# An antibody Fv against an Enterococcus MurR/RpiR regulator

The target is a MurR/RpiR family transcriptional regulator from Enterococcus, possibly a single domain of the full protein.

Target sequence: MLFLTYDPQLNPTELEIYKYISHNIEKVPYMTIRELADEIHFSKTAIWRFCQKFECEGYTDFKFKLKNYLSERKKNSPTKIFR

Starting Fv: VH: QVQLVQSGAEVKKPGSSVKVSCKASGGSDDEDAFGWVRQAPGQGLEWVGSVVPEFDYTNYARKFQGRVTITADKSSNIAYMELTSLRFEDTAVYYCARLQLKFVRIGGRPVRLIKFVWGQGTTVTVSS VL: QSALTQPPSASGSPGQSVTISCTGTYNEVGRFNPVSWYQQHAGKVPKLMIFEDSYRPSGVPDRFSGSKSGNTASLTVSGLQAEDEADYYCSSRGRPPYSFVFGGGTKLTVL

Predicted starting complex, target first:
């Protein structure tokens, strides 16, 4: 899943957060935790704890890793920039 | 710039408790933590634990689990570390630190850093 | 969470190089546990010298270098100077957010 090499076993709330991020992967790195929380109608705490399932310090760390993930995929396969 | 001010020195008897405060001033982010590190006289640095006040999240080093409680008041931006059942070996300088995730550009690449902004330290002496 | 293992002391003459090791388990000093190095002079708060295994913050001389191989991190101080006489601590970041482990410390003496 994303930059993880394993399945973090997401609960239903975490899966909804994951689905939004996956469909908006280019936008999320530029959103604050408050903006994302408002957009998906979950608490900032729910998003912050979701990020721990991805071995991150929090949302800021998650965005950093997400940016690196997107950058590496763009370098390796130009056709993957539309994923 | 973040600045930290800790409470004053304490002299405590074995078996009692101590509560050290740490007030932060200056800018902060919701994800910033308070960390606690101690240093006994002539000894090394020792991690105690941390709190992320916005999310009421704590983490304690195993050595202190069961004896330490770290709390914070978001509105006043003050963190507290309470250590119970004090022993002579708990005599140390107790540092708080503001922990901030930063990204430092090196060679054009952002490299992450958990930056420690240290308080001045609080000396706790356990003496009978 | 025991302390990371460092030699209790190290020494060198001015101009020489000294390497200080920091060893833990795979889960303490592995690929996913970034290591930092701190210098502490007597009566001072620790100063960050190396972060993320090998990077120097601004203002740290390039004679300080860090590396990590397997479960061992290393700090090398080349061109040893008198002001380098201090205590040196490694730290590793744990898996939980804002969790750390320090090494026991190394007293570096400049002869």
């Amino acid at each position: 899943m994303l930059f993880l090499t394993y399945d973090p076993q997401l609960n239903p709330t975490e899966l909804e957060i994951y689905k939004y991020i996956s469909h908006n992967i280019e936008k999320v790195p530029y959103m604050t935790i408050r903006e994302l929380a408002d957009e998906i109608h979950f608490s900032k705490t729910a998003i912050w704890r979701f990020c721990q399932k991805f071995e991150c310090e929090g949302y800021t760390d998650f965005k950093f890793k997400l940016k690196n993930y997107l950058s590496e995929r763009k370098k390796n396969s130009p056709t993957k920039i539309f994923r | 710039q973040v600045q930290l001010v800790q409470s004053g020195a304490e002299v405590k008897k074995p078996g009692s408790s101590v509560k050290v405060s740490c007030k932060a001033s200056g800018g902060s982010d919701d994800e910033d933590a308070f960390g606690w590190v101690r240093q006994a006289p002539g000894q090394g640095l020792e991690w105690v634990g941390s709190v992320v006040p916005e999310f009421d999240y704590t983490n304690y080093a195993r050595k202190f689990q069961g004896r330490v409680t770290i709390t914070a008041d978001k509105s006043s931006n003050i963190a507290y570390m309470e250590l119970t059942s004090l022993r002579f070996e708990d005599t140390a300088v107790y540092y708080c630190a503001r922990l901030q995730l930063k990204f430092v550009r090196i060679g054009g690449r952002p490299v992450r850093l958990i930056k420690f902004v240290w308080g001045q330290g609080t000396t706790v002496t356990v003496s009978s | 969470q025991s302390a990371l293992t460092q030699p209790p002391s190290a020494s060198g003459s001015p101009g020489q190089s000294v390497t200080i090791s920091c060893t833990g388990t795979y889960n303490e000093v592995g690929r996913f546990n970034p290591v930092s190095w701190y210098q502490q002079h007597a009566g001072k708060v620790p100063k960050l010298m190396i972060f993320e295994d090998s990077y120097r913050p601004s203002g740290v001389p390039d004679r300080f270098s860090g590396s990590k191989s397997g479960n061992t991190a290393s700090l090398t101080v080349s061109g040893l100077q008198a002001e380098d006489e201090a205590d040196y601590y490694c730290s590793s970041r744990g898996r939980p957010p804002y969790s750390f482990v320090f090494g026991g410390g190394t007293k570096l003496t400049v002869l």

The site is mostly helical. Target Lys44, Thr45, Trp48, Arg49 and Gln52 lead into a loop from Glu55 to Gly58, followed by a helical stretch bearing Tyr59, Thr60, Asp61, Phe64 and Lys65. Numbering is sequential along each chain and follows no antibody scheme. All structures and binding effects here are computed, not measured.

## CDR-H1 and the loops around target Glu57

The first mutant changes heavy-chain Asp30 to Trp and Glu31 to Met, and in the predictions it appears to compromise binding severely. In the starting design, heavy-chain Asp30 forms a salt bridge with target Lys44. Heavy-chain Glu31 lies against target Trp48, Gly58 and Tyr59, and hydrogen-bonds to Thr60 and the backbone of Tyr59 and Thr60. The mutant cannot be placed reliably. Losing these polar bonds is a likely cause, though the replacements are not separated.

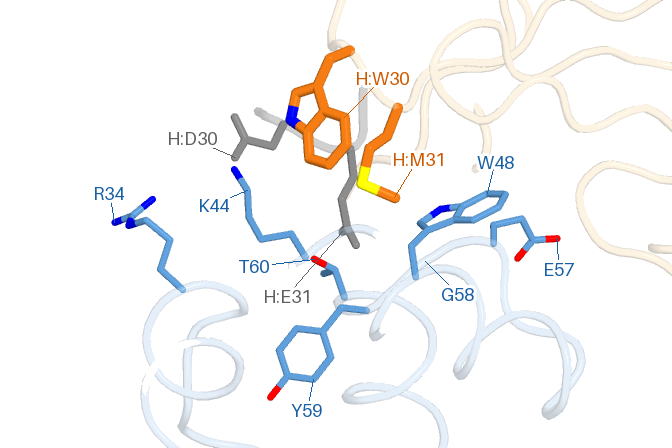
Heavy-chain Asp30 to Trp and Glu31 to Met near target Lys44, Trp48, Tyr59 and Thr60, with old side chains gray, new ones orange and target residues blue. Throughout, dashed lines are the polar contacts of just the one model drawn; some don't hold up in repeat predictions, and the text doesn't count them.

All told, the heavy-chain Asp30 to Glu mutant is predicted to bind more strongly than the starting design, and it becomes the current lead. The longer acid keeps the salt bridge to target Lys44, and heavy-chain Arg112 gains packing against target Asp61. These small differences do not clearly explain the gain.

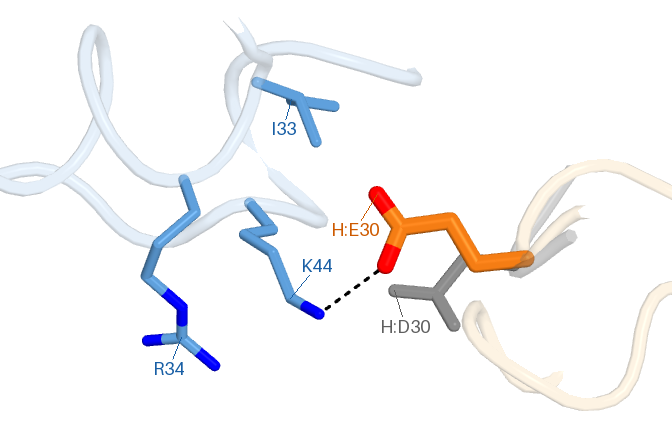
Heavy-chain Asp30 to Glu beside target Ile33, Arg34 and Lys44.

With heavy-chain Pro110 to Val and light-chain Tyr98 to Val, predicted affinity stays about level with the current lead, which is kept. Heavy-chain Val110 rests on target Phe64 as the proline does. Light-chain residue 98 bonds to target Glu57 through its own backbone, which may be why valine can stand in. Heavy-chain Arg112 loses a salt bridge to target Glu57 at no evident net cost.

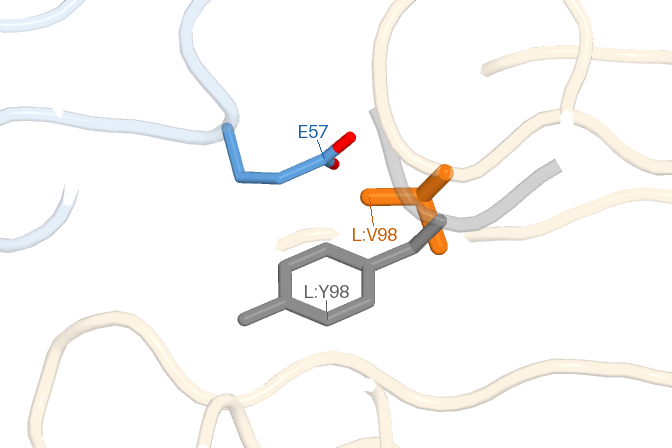
Light-chain Tyr98 to Val beside target Glu57.

Changing heavy-chain Glu31 to Asp and Pro110 to Leu appears to weaken modelled binding greatly. No dependable placement emerges, so the new contacts are unknown. Since heavy-chain position 110 accepts valine, suspicion falls on Asp31: it keeps the charge but is one carbon shorter, and may not reach the backbone of target Tyr59 and Thr60.

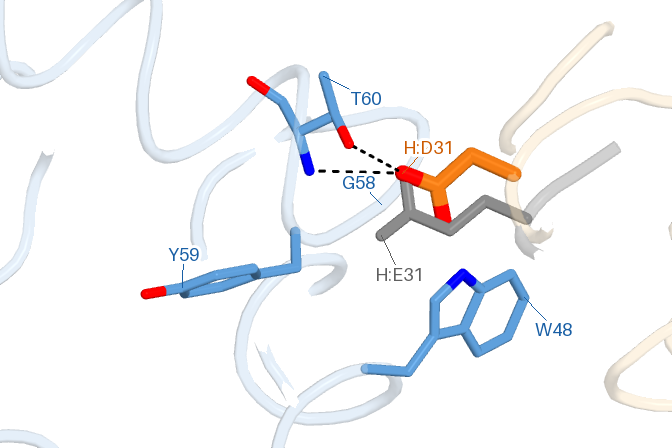
Heavy-chain Glu31 to Asp with target Trp48, Gly58, Tyr59 and Thr60.

The mutant combining light-chain Arg93 to Leu and Pro97 to Ala is expected to bind more strongly, and both CDR-L3 replacements are carried forward. Light-chain Leu93 gives up a salt bridge to target Glu57 but still lies against it, while Ala97 meets that glutamate in place of the proline's partners, target Trp48 and Gln52. Light-chain Arg95 gains packing with target Glu55, and heavy-chain Arg112 loses its bridge to target Glu57. Nonpolar contact thus seems a workable way to engage this acid, although neither replacement can be credited alone.

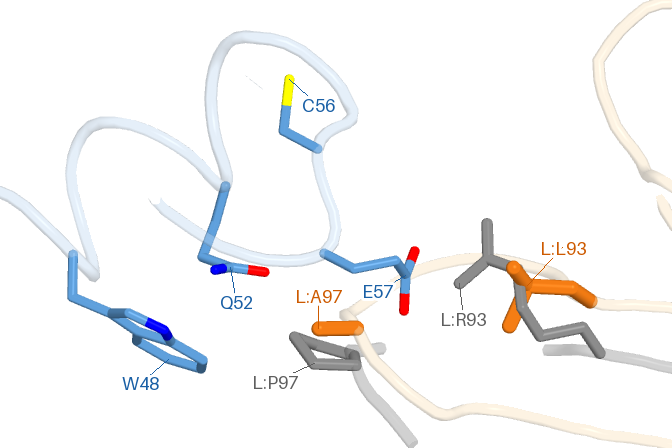
Light-chain Arg93 to Leu and Pro97 to Ala with target Trp48, Gln52, Cys56 and Glu57.

## CDR-H3 and its neighbouring loops

For heavy-chain Glu30 to Ile, Asp56 to Ser and Leu101 to Phe, together with light-chain Tyr98 to Phe, computed affinity is diminished versus the current lead. Heavy-chain Ile30 touches target Lys44 without pairing with its charge, and heavy-chain Ser56 loses a glancing contact with target Arg49. Heavy-chain Phe101 keeps the leucine's partners, target Glu57 and Asp61, while light-chain Phe98 retains only its backbone bond to Glu57. The missing salt bridge is one plausible cause among several.

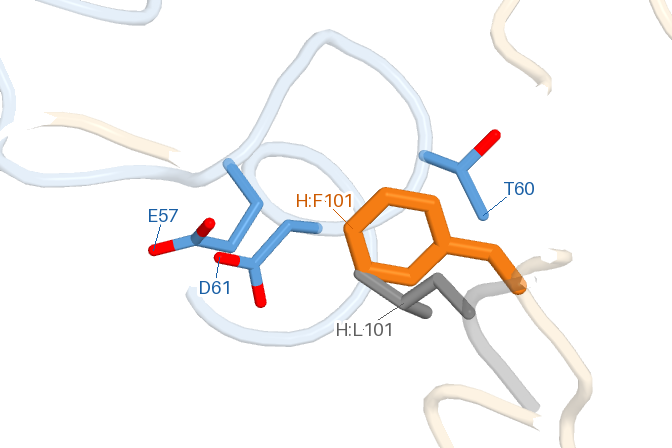
Heavy-chain Leu101 to Phe with target Glu57, Thr60 and Asp61.

By the calculations, heavy-chain Ile114 to Asn alone appears to compromise binding badly. The isoleucine in CDR-H3 leans on target Glu57, whereas asparagine finds no lasting partner, and heavy-chain Leu101 comes away from target Asp61. New light-chain contacts, including a salt bridge from Arg31 to target Glu72, do not compensate. Hydrophobic bulk here probably helps seat CDR-H3 against the target loop.

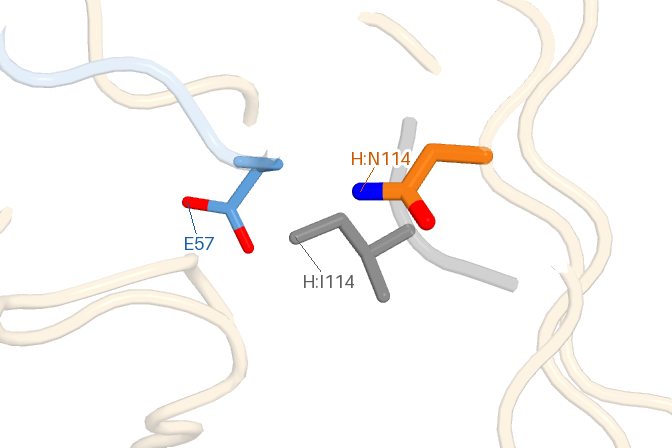
Heavy-chain Ile114 to Asn beside target Glu57.

The heavy-chain Pro110 to Thr mutant is predicted to bind about as well as the current lead and is not adopted. Threonine takes over the contact with target Phe64, and heavy-chain Leu101 picks up target Thr60. The proline ring seems dispensable.

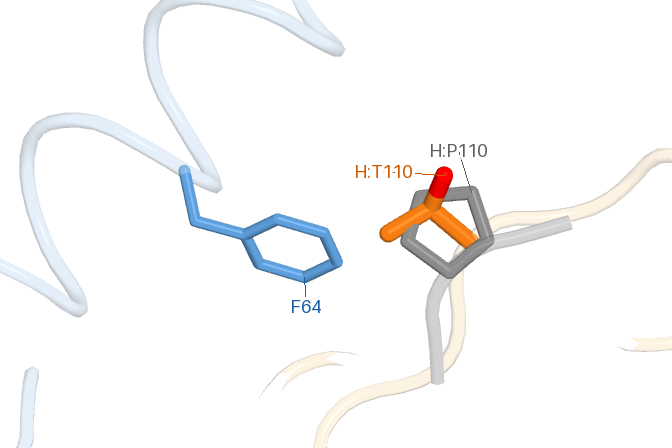
Heavy-chain Pro110 to Thr beside target Phe64.

With heavy-chain Phe55 to Arg and Pro110 to Asn, modelled affinity falls far below the current lead. Heavy-chain Phe55, in CDR-H2, nestles among target Ile33, Lys44, Thr45 and Trp48, with its backbone bonded to Arg49. The mutant's position on the target is uncertain. Arginine would exchange an aromatic ring for a positive charge near target Lys44 and Arg49, making it the likelier culprit, though it is not tested alone.

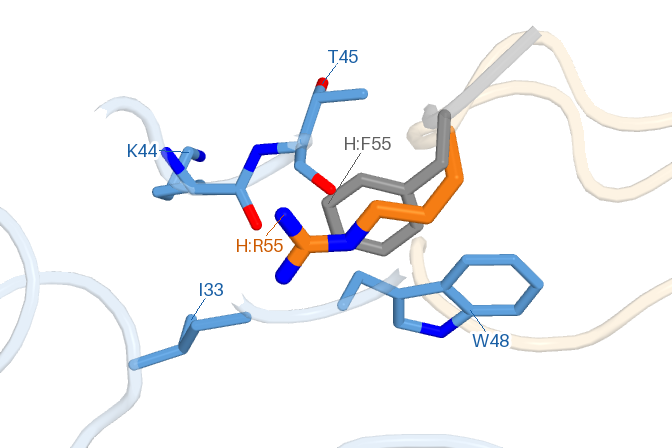
Heavy-chain Phe55 to Arg, with the mutant overlaid on the earlier design's pose, near target Ile33, Lys44, Thr45 and Trp48.

Light-chain Ala97 to Asn appears to reduce predicted binding sharply. Alanine touches only target Glu57, while asparagine also reaches target Trp48 and Gln52 and hydrogen-bonds to the backbone of Cys56 and Glu57. These richer contacts do not explain the loss. One possibility is that stripping water from the amide costs more than its new bonds return.

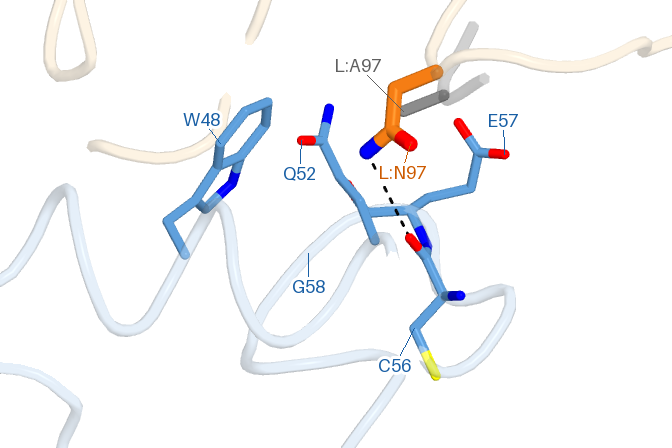
Light-chain Ala97 to Asn among target Trp48, Gln52, Cys56, Glu57 and Gly58.

All told, the mutant with heavy-chain Asp56 to Glu and Leu101 to Thr is computed to bind more weakly. Either acid merely grazes target Arg49. The clearer change is at heavy-chain position 101, where leucine covers target Glu57 and Asp61 but the smaller, more polar threonine only brushes Glu57. Lost packing is the probable cause.

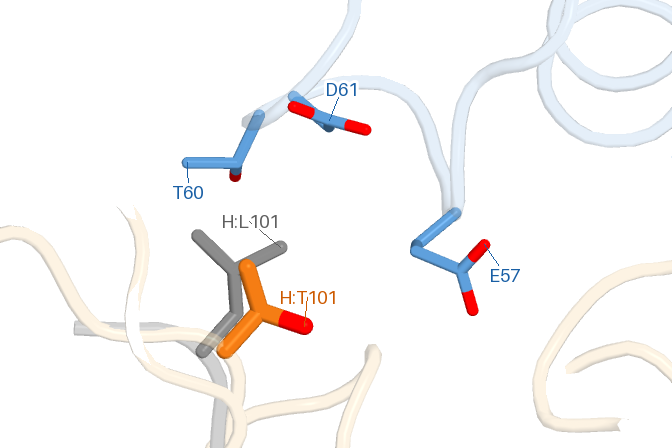
Heavy-chain Leu101 to Thr with target Glu57, Thr60 and Asp61.

## Across the site, from target Lys44 to Phe64

After heavy-chain Glu30 to Gln, Glu31 to Ile and Pro110 to Phe, plus light-chain Gly94 to His, predicted affinity is lower than in the current lead. Both CDR-H1 positions disengage, giving up the salt bridge to target Lys44 and hydrogen bonds to target Trp48, Tyr59 and Thr60. Light-chain His94 loses the glycine's faint contact with target Glu57. The Fv shifts, and heavy-chain Glu54 also loses its bridge to target Lys44. Heavy-chain Phe110 reaches beyond target Phe64 to Lys67 and Asn68, apparently too little to offset the missing acids.

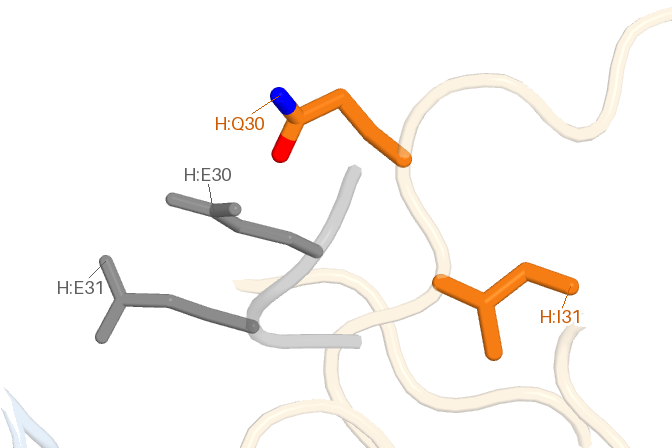
Heavy-chain Glu30 to Gln and Glu31 to Ile, with the old binder overlaid on the new pose and no target residue near enough to draw.

Together, heavy-chain Glu30 to Asp, Phe103 to Ile and Ile114 to Phe and light-chain Leu93 to Trp appear to boost modelled binding, and this mutant becomes the current lead. Heavy-chain Asp30 adds packing to its salt bridge with target Lys44, and heavy-chain Ile103 keeps contact with target Thr60 and Phe64. Heavy-chain Phe114 and light-chain Trp93 now present aromatic rings to target Glu57, while light-chain Tyr98 gains target Trp48. Broader cover over the target loop may account for the gain, but no replacement is isolated.

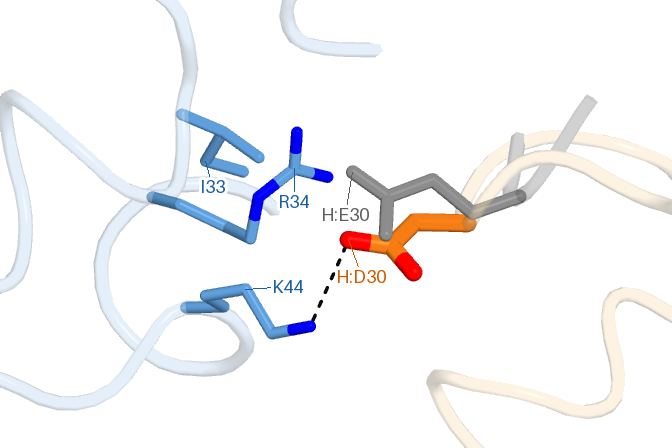
Heavy-chain Glu30 to Asp beside target Ile33, Arg34 and Lys44.

The heavy-chain Arg112 to Ser mutant is expected to bind far more weakly. Arginine forms a salt bridge with target Asp61 and lies along target Phe64, while serine scarcely reaches that ring. Charge pairing and a long side chain seem to be worth much more than relief from the nearby positive charge of target Lys65.

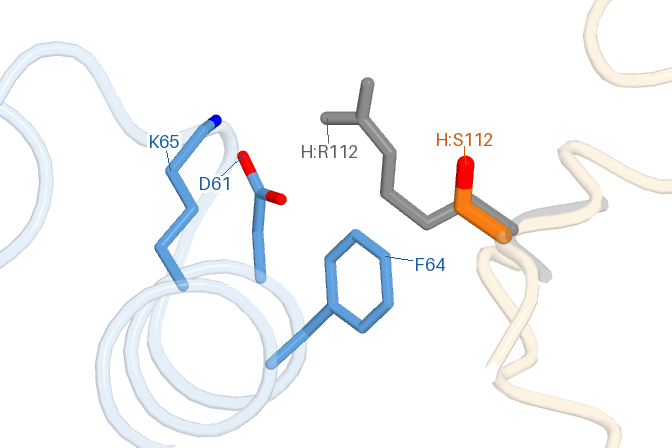
Heavy-chain Arg112 to Ser with target Asp61, Phe64 and Lys65.

With heavy-chain Pro110 to Arg, computed affinity is essentially retained, and the current lead stands. Arginine keeps target Phe64, adds packing against target Lys67 and hydrogen-bonds to target Asn68. The added contacts bring no evident benefit, perhaps because this position lies at the rim of the interface.

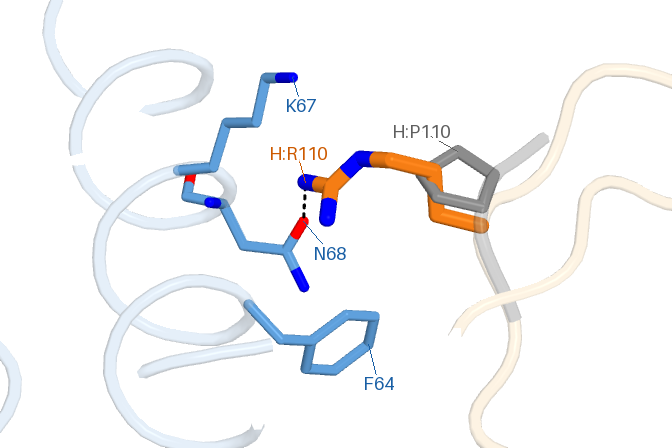
Heavy-chain Pro110 to Arg with target Phe64, Lys67 and Asn68.

In the predictions, heavy-chain Phe55 to Leu, Ile103 to Leu and Phe114 to Ile, joined by light-chain Tyr98 to Ala, appear to compromise binding heavily. Heavy-chain Leu55 keeps target Lys44 and Trp48 but loses Thr45 and Arg49, and heavy-chain Ile114 no longer holds target Glu57. Light-chain Ala98 keeps its backbone bond but lacks the tyrosine's packing against target Trp48 and Glu57. Gains such as heavy-chain Leu103 reaching target Lys63 fall short. Earlier designs accommodate heavy-chain Ile114 and light-chain Val98, so the damage may come from heavy-chain position 55 or from removing several rings at once.

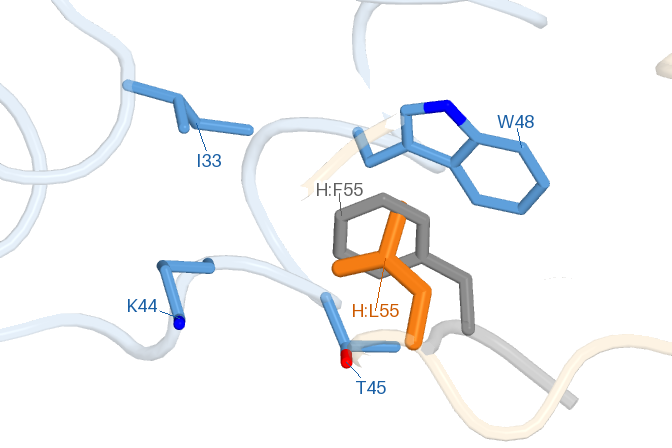
Heavy-chain Phe55 to Leu with target Ile33, Lys44, Thr45 and Trp48.

Made on the current lead, the heavy-chain Asp30 to Glu mutant is predicted to bind much the same, so aspartate stays. Either acid touches target Lys44 and pairs with its charge. The earlier benefit of this replacement seems to depend on the surrounding sequence.

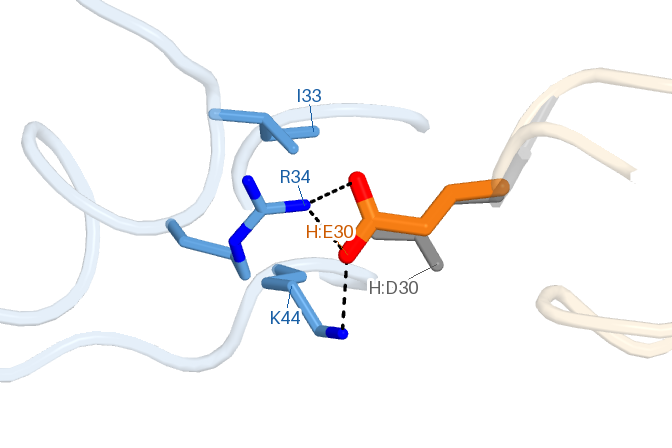
Heavy-chain Asp30 to Glu with target Ile33, Arg34 and Lys44.

For heavy-chain Glu31 to Asn with Pro110 to Lys, modelled affinity is greatly diminished. Heavy-chain Asn31 still hydrogen-bonds to target Trp48 and Thr60, but loses the packing and the bonds to the backbone of target Tyr59 and Thr60. Heavy-chain Lys110 leaves target Phe64 and sits near the like charge of target Lys67. Both could contribute, though tolerance of arginine at heavy-chain position 110 points toward the lost glutamate.

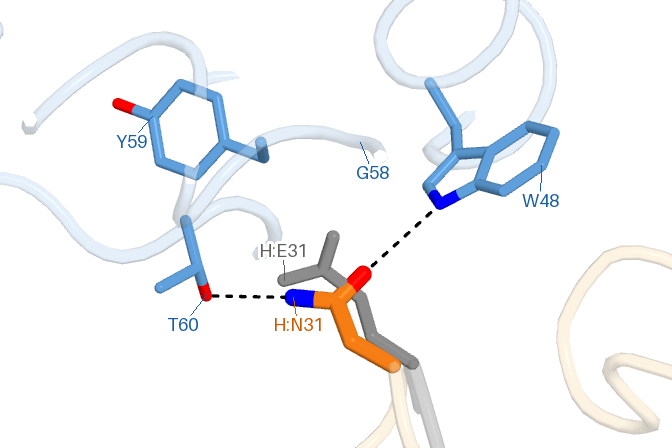
Heavy-chain Glu31 to Asn with target Trp48, Gly58, Tyr59 and Thr60.

## The interface as a whole

The best design overall carries heavy-chain Phe103 to Ile and Ile114 to Phe with light-chain Arg93 to Trp and Pro97 to Ala, while heavy-chain position 30 is back at its original aspartate. It is predicted to bind far better than the starting Fv, and its interface is modelled with confidence.

Final Fv: VH: QVQLVQSGAEVKKPGSSVKVSCKASGGSDDEDAFGWVRQAPGQGLEWVGSVVPEFDYTNYARKFQGRVTITADKSSNIAYMELTSLRFEDTAVYYCARLQLKIVRIGGRPVRLFKFVWGQGTTVTVSS VL: QSALTQPPSASGSPGQSVTISCTGTYNEVGRFNPVSWYQQHAGKVPKLMIFEDSYRPSGVPDRFSGSKSGNTASLTVSGLQAEDEADYYCSSWGRPAYSFVFGGGTKLTVL

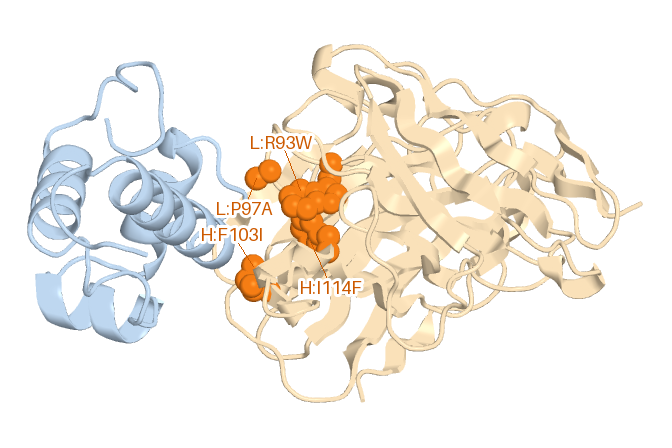
The whole final complex, with the target pale blue, the binder pale orange and side chains that differ from the start shown as orange spheres.

The predictions favor well-placed charges on the heavy chain. Glu31 should stay, probably because its carboxylate reaches the backbone of target Tyr59 and Thr60 at the start of a helix. Every mutant lacking it fares worse, although each carries other replacements. Heavy-chain Arg112 should face target Asp61 and Phe64, and either acid at heavy-chain position 30 can join Glu54 in pairing with target Lys44.

Between these charges, the predictions favor nonpolar packing: heavy-chain Phe55 against target Trp48, and heavy-chain Leu101, a bulky hydrophobe at heavy-chain position 114 and light-chain Trp93 around target Glu57. A hydrophobe at heavy-chain position 103 covers target Thr60 and Phe64, and light-chain position 97 does best small and nonpolar. Heavy-chain position 110 accepts valine, threonine or arginine without predicted gain. The changes to avoid are shortening or neutralizing heavy-chain Glu31 or Arg112, stripping several aromatic rings together, and putting polar side chains at the nonpolar positions around target Glu57, even when they add hydrogen bonds.